The starting design was a 63-residue helical minibinder directed at a DUF7878 domain-containing protein, and it met the target with its second and third helices. All structures and outcomes here were predicted by computation, and none was measured in an assay.

Target sequence, possibly one domain of the protein: MLLTYDALDLTEVRGRAPVDVLAGVDAGFRVVDGDRVVYEDPSFPVVELAWSLLRWLDQPDRGDFVFDSMSFEEPGALTVRRQGAGWVFGSVFVPDVASDPVSWGEVERSVRAFTRRVTADLTAVGLDATDALRYPPAR

Starting binder: GITKEEAERIIAEVKKSNSLEELVYAFFYYQEFDGEYAKEILKAIRERLKEVKKMQREEEERQ

This is the structural model for those sequences.
């Protein structure tokens, strides 16, 4: 599975605080299963997604992922749901399309590759990825 | 749990907020709650965030 995006769009980023990064950074986003695009959106909150996915990976139980975003009117712009022994990537906005089931190891590798890229790209433009991805501070 | 009266009060405050910081914090706070009233609060926050971002964009264009 590949979670990928085009260049970060910073036009809505008006400050350097974690909230400005989480709420303001967008990118053209795709979920790709081999050569097949499972979901795409030209303006997607990739930092908020990275935040959510990292929290999900840290959960002791492997529940389903349903992206609960500030930017969408309902949850599920991205889903990763258990199906048998595997996991399926999909979106509530494209209910007829889903990935083939993949192993948990592949889910984890795909998510960590995506979050590493988000971190690198934020750092390259002078934004603090660490503070954004650990928001809110001092929980 | 969040009561109906509590949710109505929170939603009223959300609808008046012009602070991106307050709204983002509230979203992450109430995201941890279960139940119908938490979902209503989150919906109100999402709607207000969209309005605040629009207002900030329009203010920037005038400058």
């Amino acid at each position: 599975m590949l979670l990928t995006y085009d260049a970060l769009d910073l036009t809505e980023v008006r400050g350097r605080a974690p909230v400005d990064v989480l709420a303001g950074v967008d990118a053209g986003f795709r979920v790709v299963d081999g050569d097949r695009v499972v979901y795409e959106d030209p303006s997607f909150p990739v930092v908020e997604l990275a935040w959510s996915l990292l929290r999900w990976l840290d959960q002791p139980d492997r529940g389903d992922f349903v992206f609960d975003s500030m930017s969408f009117e309902e949850p599920g712009a991205l889903t990763v749901r258990r199906q048998g022994a595997g996991w399926v990537f999909g979106s509530v906005f494209v209910p007829d399309v889903a990935s083939d089931p993949v192993s948990w190891g592949e889910v984890e590798r795909s998510v960590r590759a995506f979050t590493r890229r988000v971190t690198a790209d934020l750092t390259a433009v002078g934004l603090d990825a660490t503070d954004a991805l650990r928001y809110p501070p001092a929980r | 749990g969040i009561t109906k009266e509590e949710a109505e009060r929170i939603i009223a405050e959300v609808k008046k907020s012009n602070s991106l910081e307050e709204l983002v914090y509230a979203f992450f706070y109430y995201q941890e709650f279960d139940g119908e009233y938490a979902k209503e609060i989150l919906k109100a926050i999402r709607e207000r965030l969209k309005e605040v971002k629009k207002m900030q964009r329009e203010e920037e264009e005038r400058q």

The binder's second helix lay across a largely nonpolar surface that included target V19, A23, W51, M70, Y135 and P136. Its third helix ran past the target loop from D68 to F72, with binder L49 against target M70, and reached the charged target residues E12 and R14. Each candidate was a replacement in the binder, judged against the baseline, meaning the best design up to that point.

The first candidate was V24F, at a second-helix valine that rested against target V19, M70 and Y135. The modelled interaction became far weaker. No reliable pose emerged, so there were no new contacts to read, but a phenyl ring was probably too large for the space that valine filled.

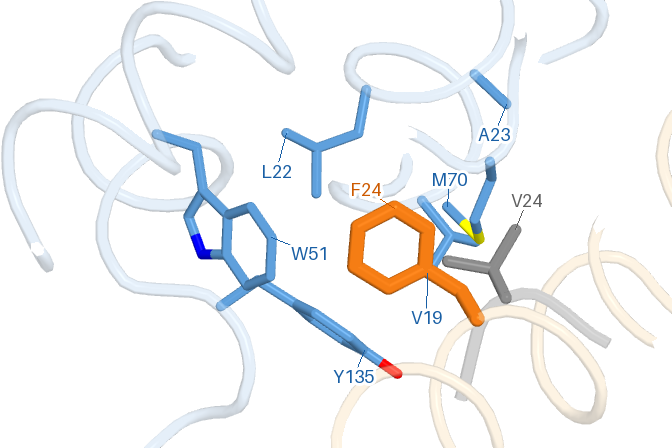
V24F among target V19, M70 and Y135, with the old side chain in gray, the new one in orange and target residues in blue. Dashes in these pictures mark polar contacts in a single prediction; the description keeps to bonds found in a majority of the models.

F27W enlarged a second-helix ring that lay along target D68, S69 and M70. This candidate was expected to be a weaker binder. Tryptophan covered the same residues, but its neighbours rearranged: binder R46 lost its salt bridge to target D68, and binder V24 left target Y135. The extra bulk may have disturbed the fit around the loop.

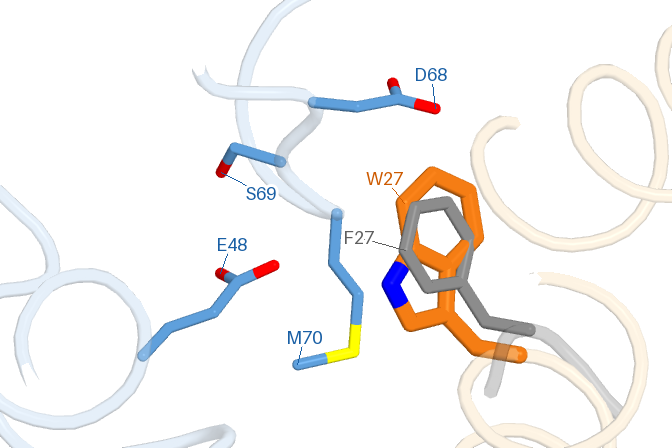
F27W beside target D68, S69 and M70.

One position along, F28R replaced a phenylalanine that touched target L22, W51, M70 and Y135. The modelled interaction weakened sharply. Arginine kept W51 and reached P136, but it gave up the rest of that nonpolar patch and came close to target R55. Lost hydrophobic contact and repulsion between positive charges probably both contributed.

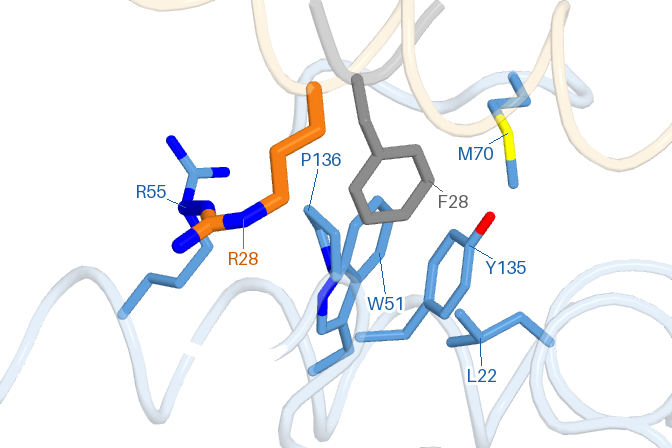
F28R with target W51, R55, M70 and Y135.

L20R changed a leucine, early in the second helix, that leaned on target A23. The result was expected to be a much weaker binder. The arginine sat near the like charge of target R14, and binder K53 lost its hydrogen bond to the backbone of target A23. Trading a nonpolar contact for a repulsive one was a likely cause.

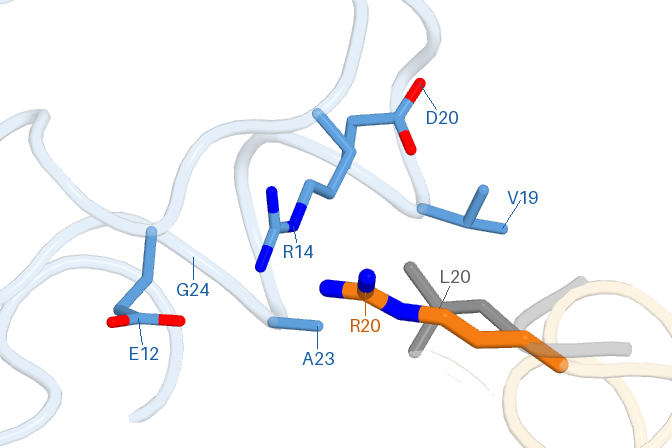
L20R near target R14, V19 and A23.

Next came E21M, where the binder's glutamate lay against target V19. The modelled interaction got weaker. Methionine touched the same valine and nothing else changed, so the contacts did not explain the loss.

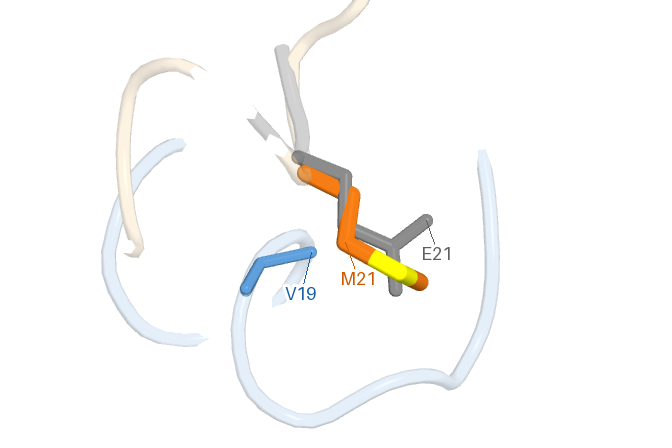
E21M next to target V19.

F28V put a small branched side chain in place of the ring that touched target L22, W51, M70 and Y135. The modelled interaction got stronger, and this candidate became the baseline. Valine retained only W51 and Y135, while binder L20 gained contact with target V19 and binder Q31 with target D68. A compact nonpolar residue may have let the whole helix settle more comfortably.

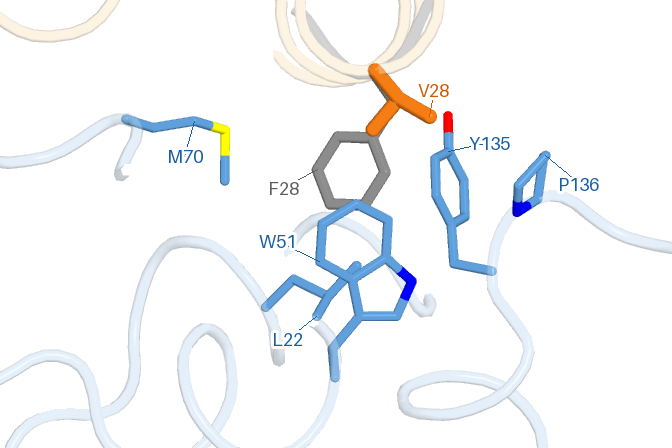
F28V with target L22, W51, M70 and Y135.

With V28 in place, Y25I replaced a second-helix tyrosine that rested on target P136. A far weaker binder was expected. Isoleucine only grazed target Y135, and binder L20, V24 and Q31 lost contacts with target V19, Y135 and D68, respectively. Aromatic rings stack well on proline, and the shorter side chain apparently could not supply that support.

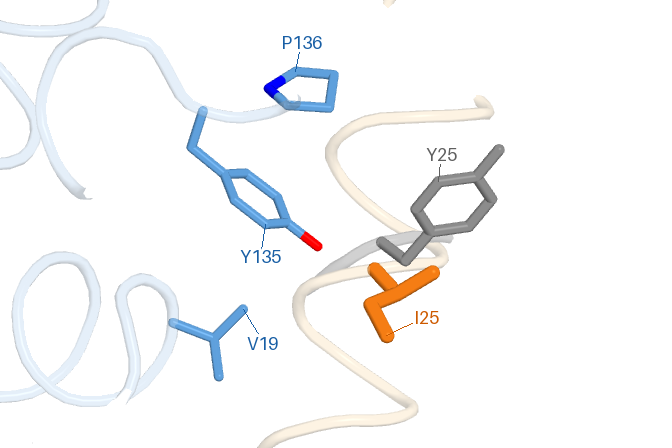
Y25I near target Y135 and P136.

Near the end of the third helix, E60F removed a glutamate that formed a salt bridge with target R14. The modelled interaction was essentially unchanged, so the baseline stood. Phenylalanine lay against the same arginine, suggesting either that one kind of contact substituted for the other or that this position contributed little.

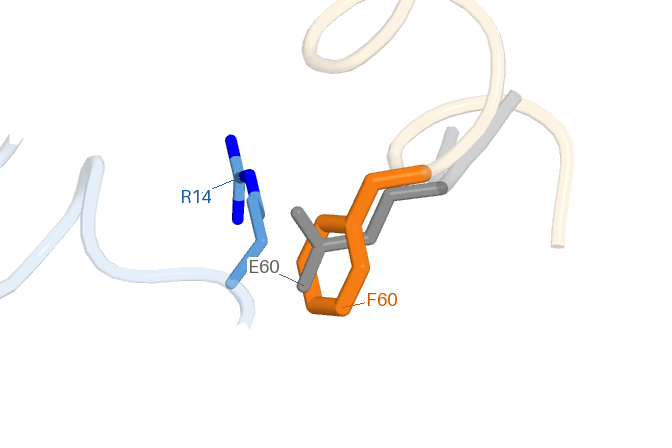
E60F beside target R14.

F27L exchanged the ring on target D68, S69 and M70 for an aliphatic side chain. The candidate was expected to bind about as well as the baseline and was not adopted. The pose shifted, however, and leucine merely brushed target W51. Binder L20 moved from target A23 to M70, binder V24 moved from target M70 to W51, and binder E21 gained a backbone hydrogen bond to target Y135. These new contacts may have offset the lost ones.

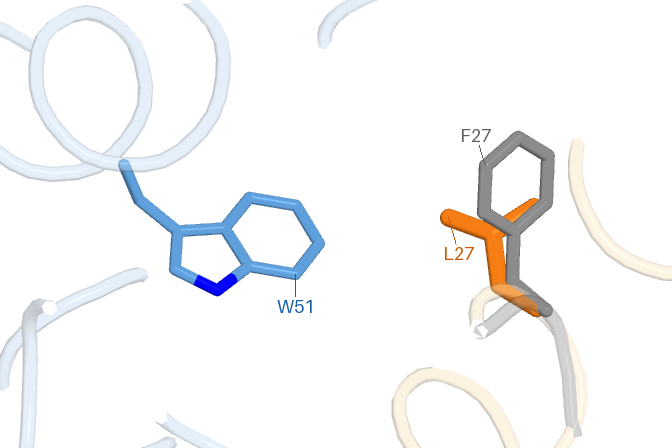
F27L near target W51, with the old binder laid onto the new pose.

Q31N shortened a second-helix glutamine that lay against target D68 and hydrogen-bonded to its backbone. The modelled interaction weakened. Asparagine bonded to the D68 side chain instead and no longer packed against it, so glutamine's additional methylene probably supplied useful reach.

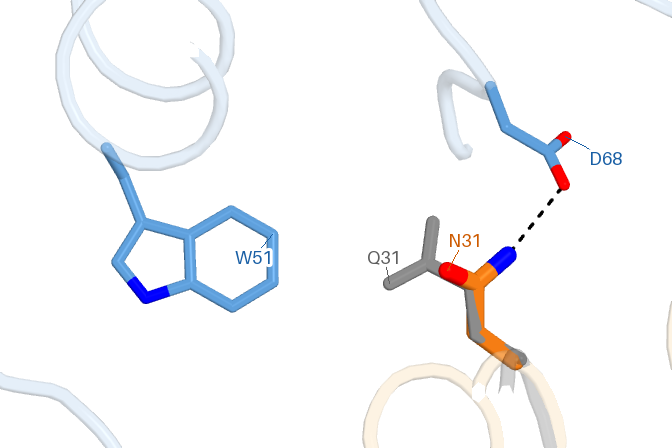
Q31N with target W51 and D68.

L20F placed a ring where the baseline's leucine touched target V19, D20 and A23. This was expected to be a weaker binder. Phenylalanine kept V19 and A23 but not D20, and binder K53 no longer packed against target A23. Nonpolar character alone seemed insufficient here, with leucine's size and shape fitting better.

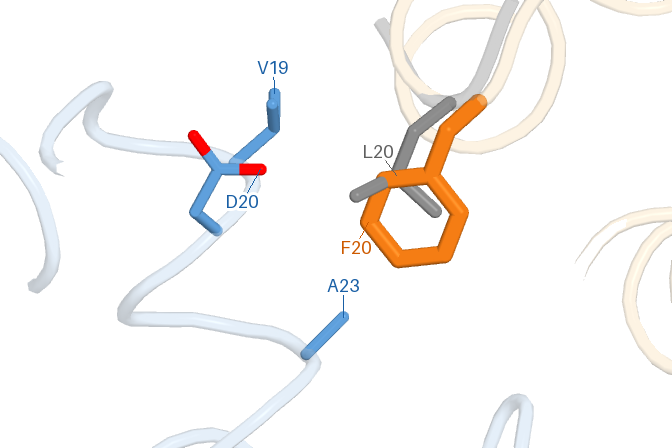
L20F against target V19, D20 and A23.

In the third helix, K53H replaced a lysine that lay over target A23 and donated a hydrogen bond to its backbone. The modelled interaction got weaker. Histidine scarcely reached A23, and binder L20 lost contact with it too. The long, flexible lysine was probably better able to span the gap.

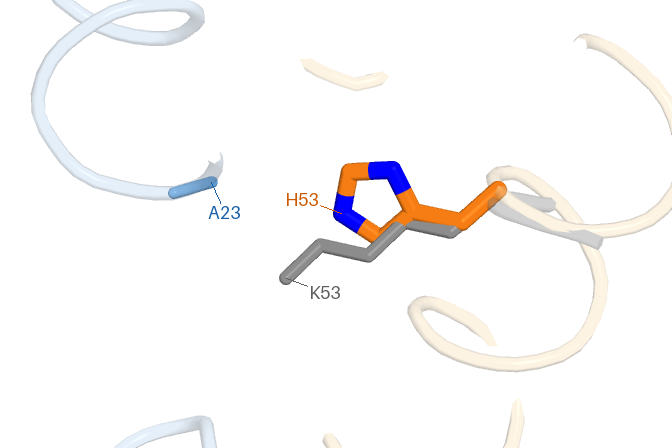
K53H near target A23.

E32Q neutralized a second-helix glutamate that had only marginal contact with target R55. It made no real difference to the modelled interaction and was left behind. Glutamine found no consistent partner, which suggested that little depended on this charge.

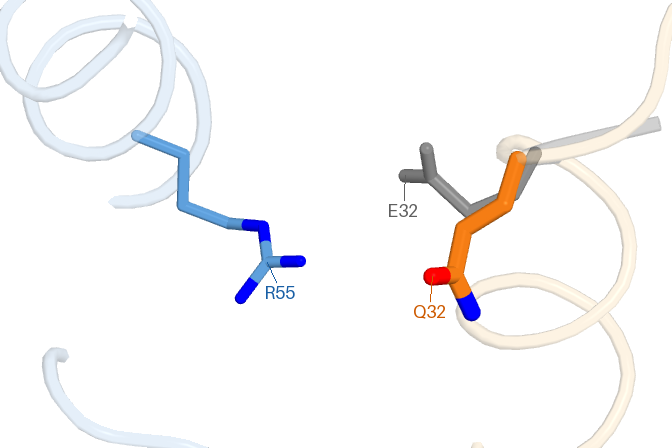
E32Q near target R55.

F27K introduced a positive charge in place of the phenylalanine on target D68, S69 and M70. The candidate was expected to be a much weaker binder. Lysine touched D68 and hydrogen-bonded to its backbone but left S69 and M70, while binder V24 lost target M70 and binder V28 lost target Y135. Since leucine had been tolerated and tryptophan had not, the position appeared to suit a nonpolar residue no larger than phenylalanine.

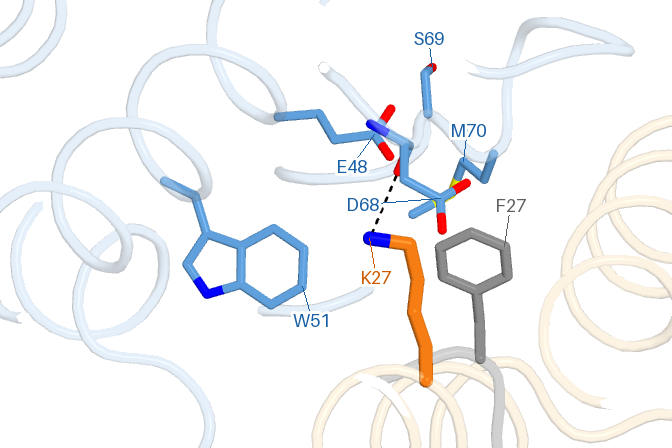
F27K with target D68, S69 and M70.

K50E reversed the charge of a third-helix lysine that hardly touched target E73. The modelled interaction stayed about the same, and the baseline was retained. Glutamate made no lasting contact with the target, so the position was probably too peripheral for its charge to matter.

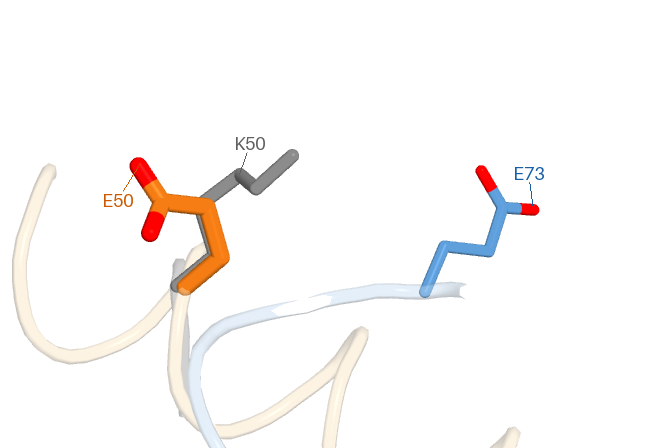
K50E near target E73.

R46M replaced a third-helix arginine that formed a salt bridge with target D68, hydrogen-bonded to the backbones of target S69 and F72, and lay against target M70. A weaker binder was expected. Methionine packed against M70, F72 and E73 but made none of the polar bonds. The loop's acidic side chain and backbone carbonyls apparently needed a charged hydrogen-bond donor.

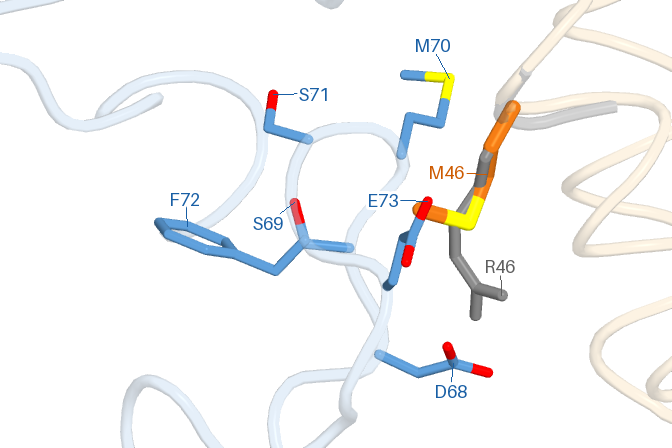
R46M along the target loop from D68 to E73.

L20K put lysine in place of the leucine on target V19, D20 and A23. The modelled interaction got weaker. Lysine formed a salt bridge with target D20, but this did not seem to repay the lost nonpolar packing. Exposed ion pairs often yield little, because water already solvates both charges well.

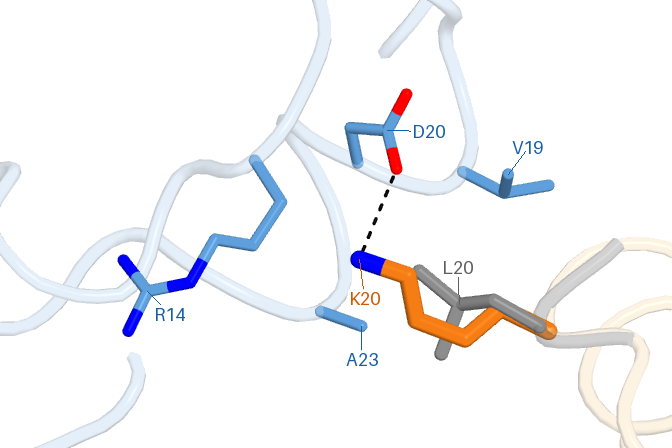
L20K with target V19, D20 and A23.

R46K substituted lysine for the arginine that engaged target D68, S69, M70 and F72. This candidate was expected to be a stronger binder and became the baseline, carrying F28V with it. Lysine preserved the salt bridge, the backbone hydrogen bonds and the M70 contact, and it added a hydrogen bond to the backbone of target E73, although binder Q31 packed less against target D68. Its compact ammonium group may have fitted among the loop's carbonyls better than arginine's broad, flat guanidinium.

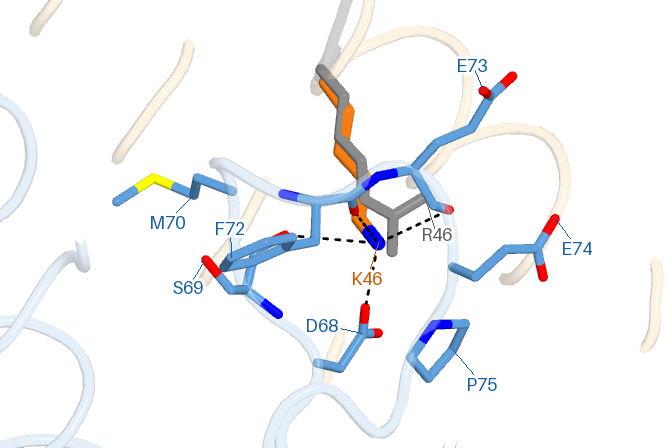
R46K along the target loop from D68 to P75.

L42R changed a third-helix leucine that only skimmed target D68. The modelled interaction held roughly steady, and the replacement was not kept. Arginine formed a salt bridge with D68, while binder L20 lost contact with target A23. With binder K46 already paired to that aspartate, another positive charge may have had little to add.

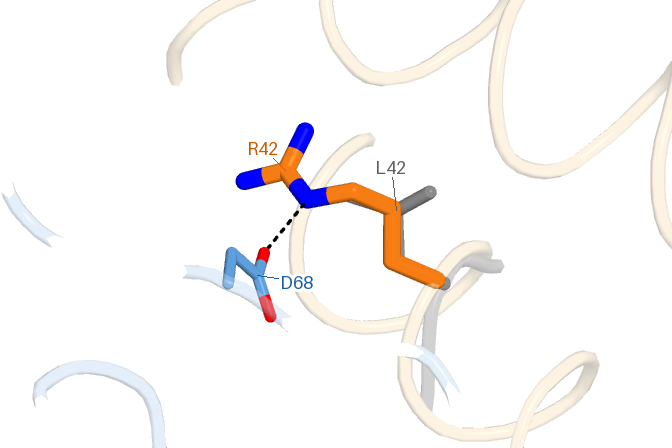
L42R beside target D68.

The best design overall was F28V+R46K, which was expected to be a stronger binder than the starting design and had a confidently predicted interface. Its model also showed binder Y25 hydrogen-bonded to target R139 and binder E32 in a salt bridge with target R55.

Final binder: GITKEEAERIIAEVKKSNSLEELVYAFVYYQEFDGEYAKEILKAIKERLKEVKKMQREEEERQ

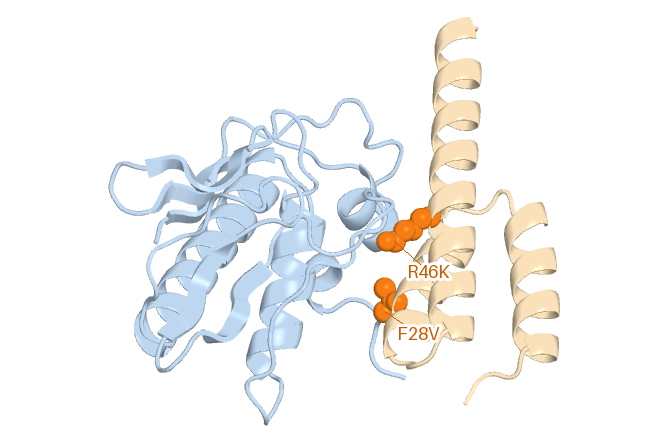
The final complex, with the target in pale blue, the binder in pale orange and the replaced side chains, V28 and K46, as orange spheres.

On this target, the predictions favored closely fitted nonpolar side chains along the binder's second helix. That meant valine at 24 and 28 against target V19, W51, M70 and Y135, leucine at 20 over target V19 and A23, and tyrosine at 25 on target P136. Phenylalanine at 27 covered the target's D68 to M70 stretch, and leucine matched it only with a shifted pose. Glutamate was preferred to methionine at 21, for reasons the contacts did not reveal.

The polar positions that mattered were those reaching the target's backbone. The models favored lysine at binder 46 for the D68 to E73 loop, glutamine at 31 for target D68, and lysine at 53 for target A23. The replacements tried at binder 32, 42, 50 and 60 changed little, and a new salt bridge did not by itself improve predicted binding. The predictions argued against larger rings at 20, 24 and 27, shorter side chains at 25, 31 and 53, and an uncharged residue at 46. They also disfavored positive charges at 20, 27 and 28, particularly where these approached target R14 or R55.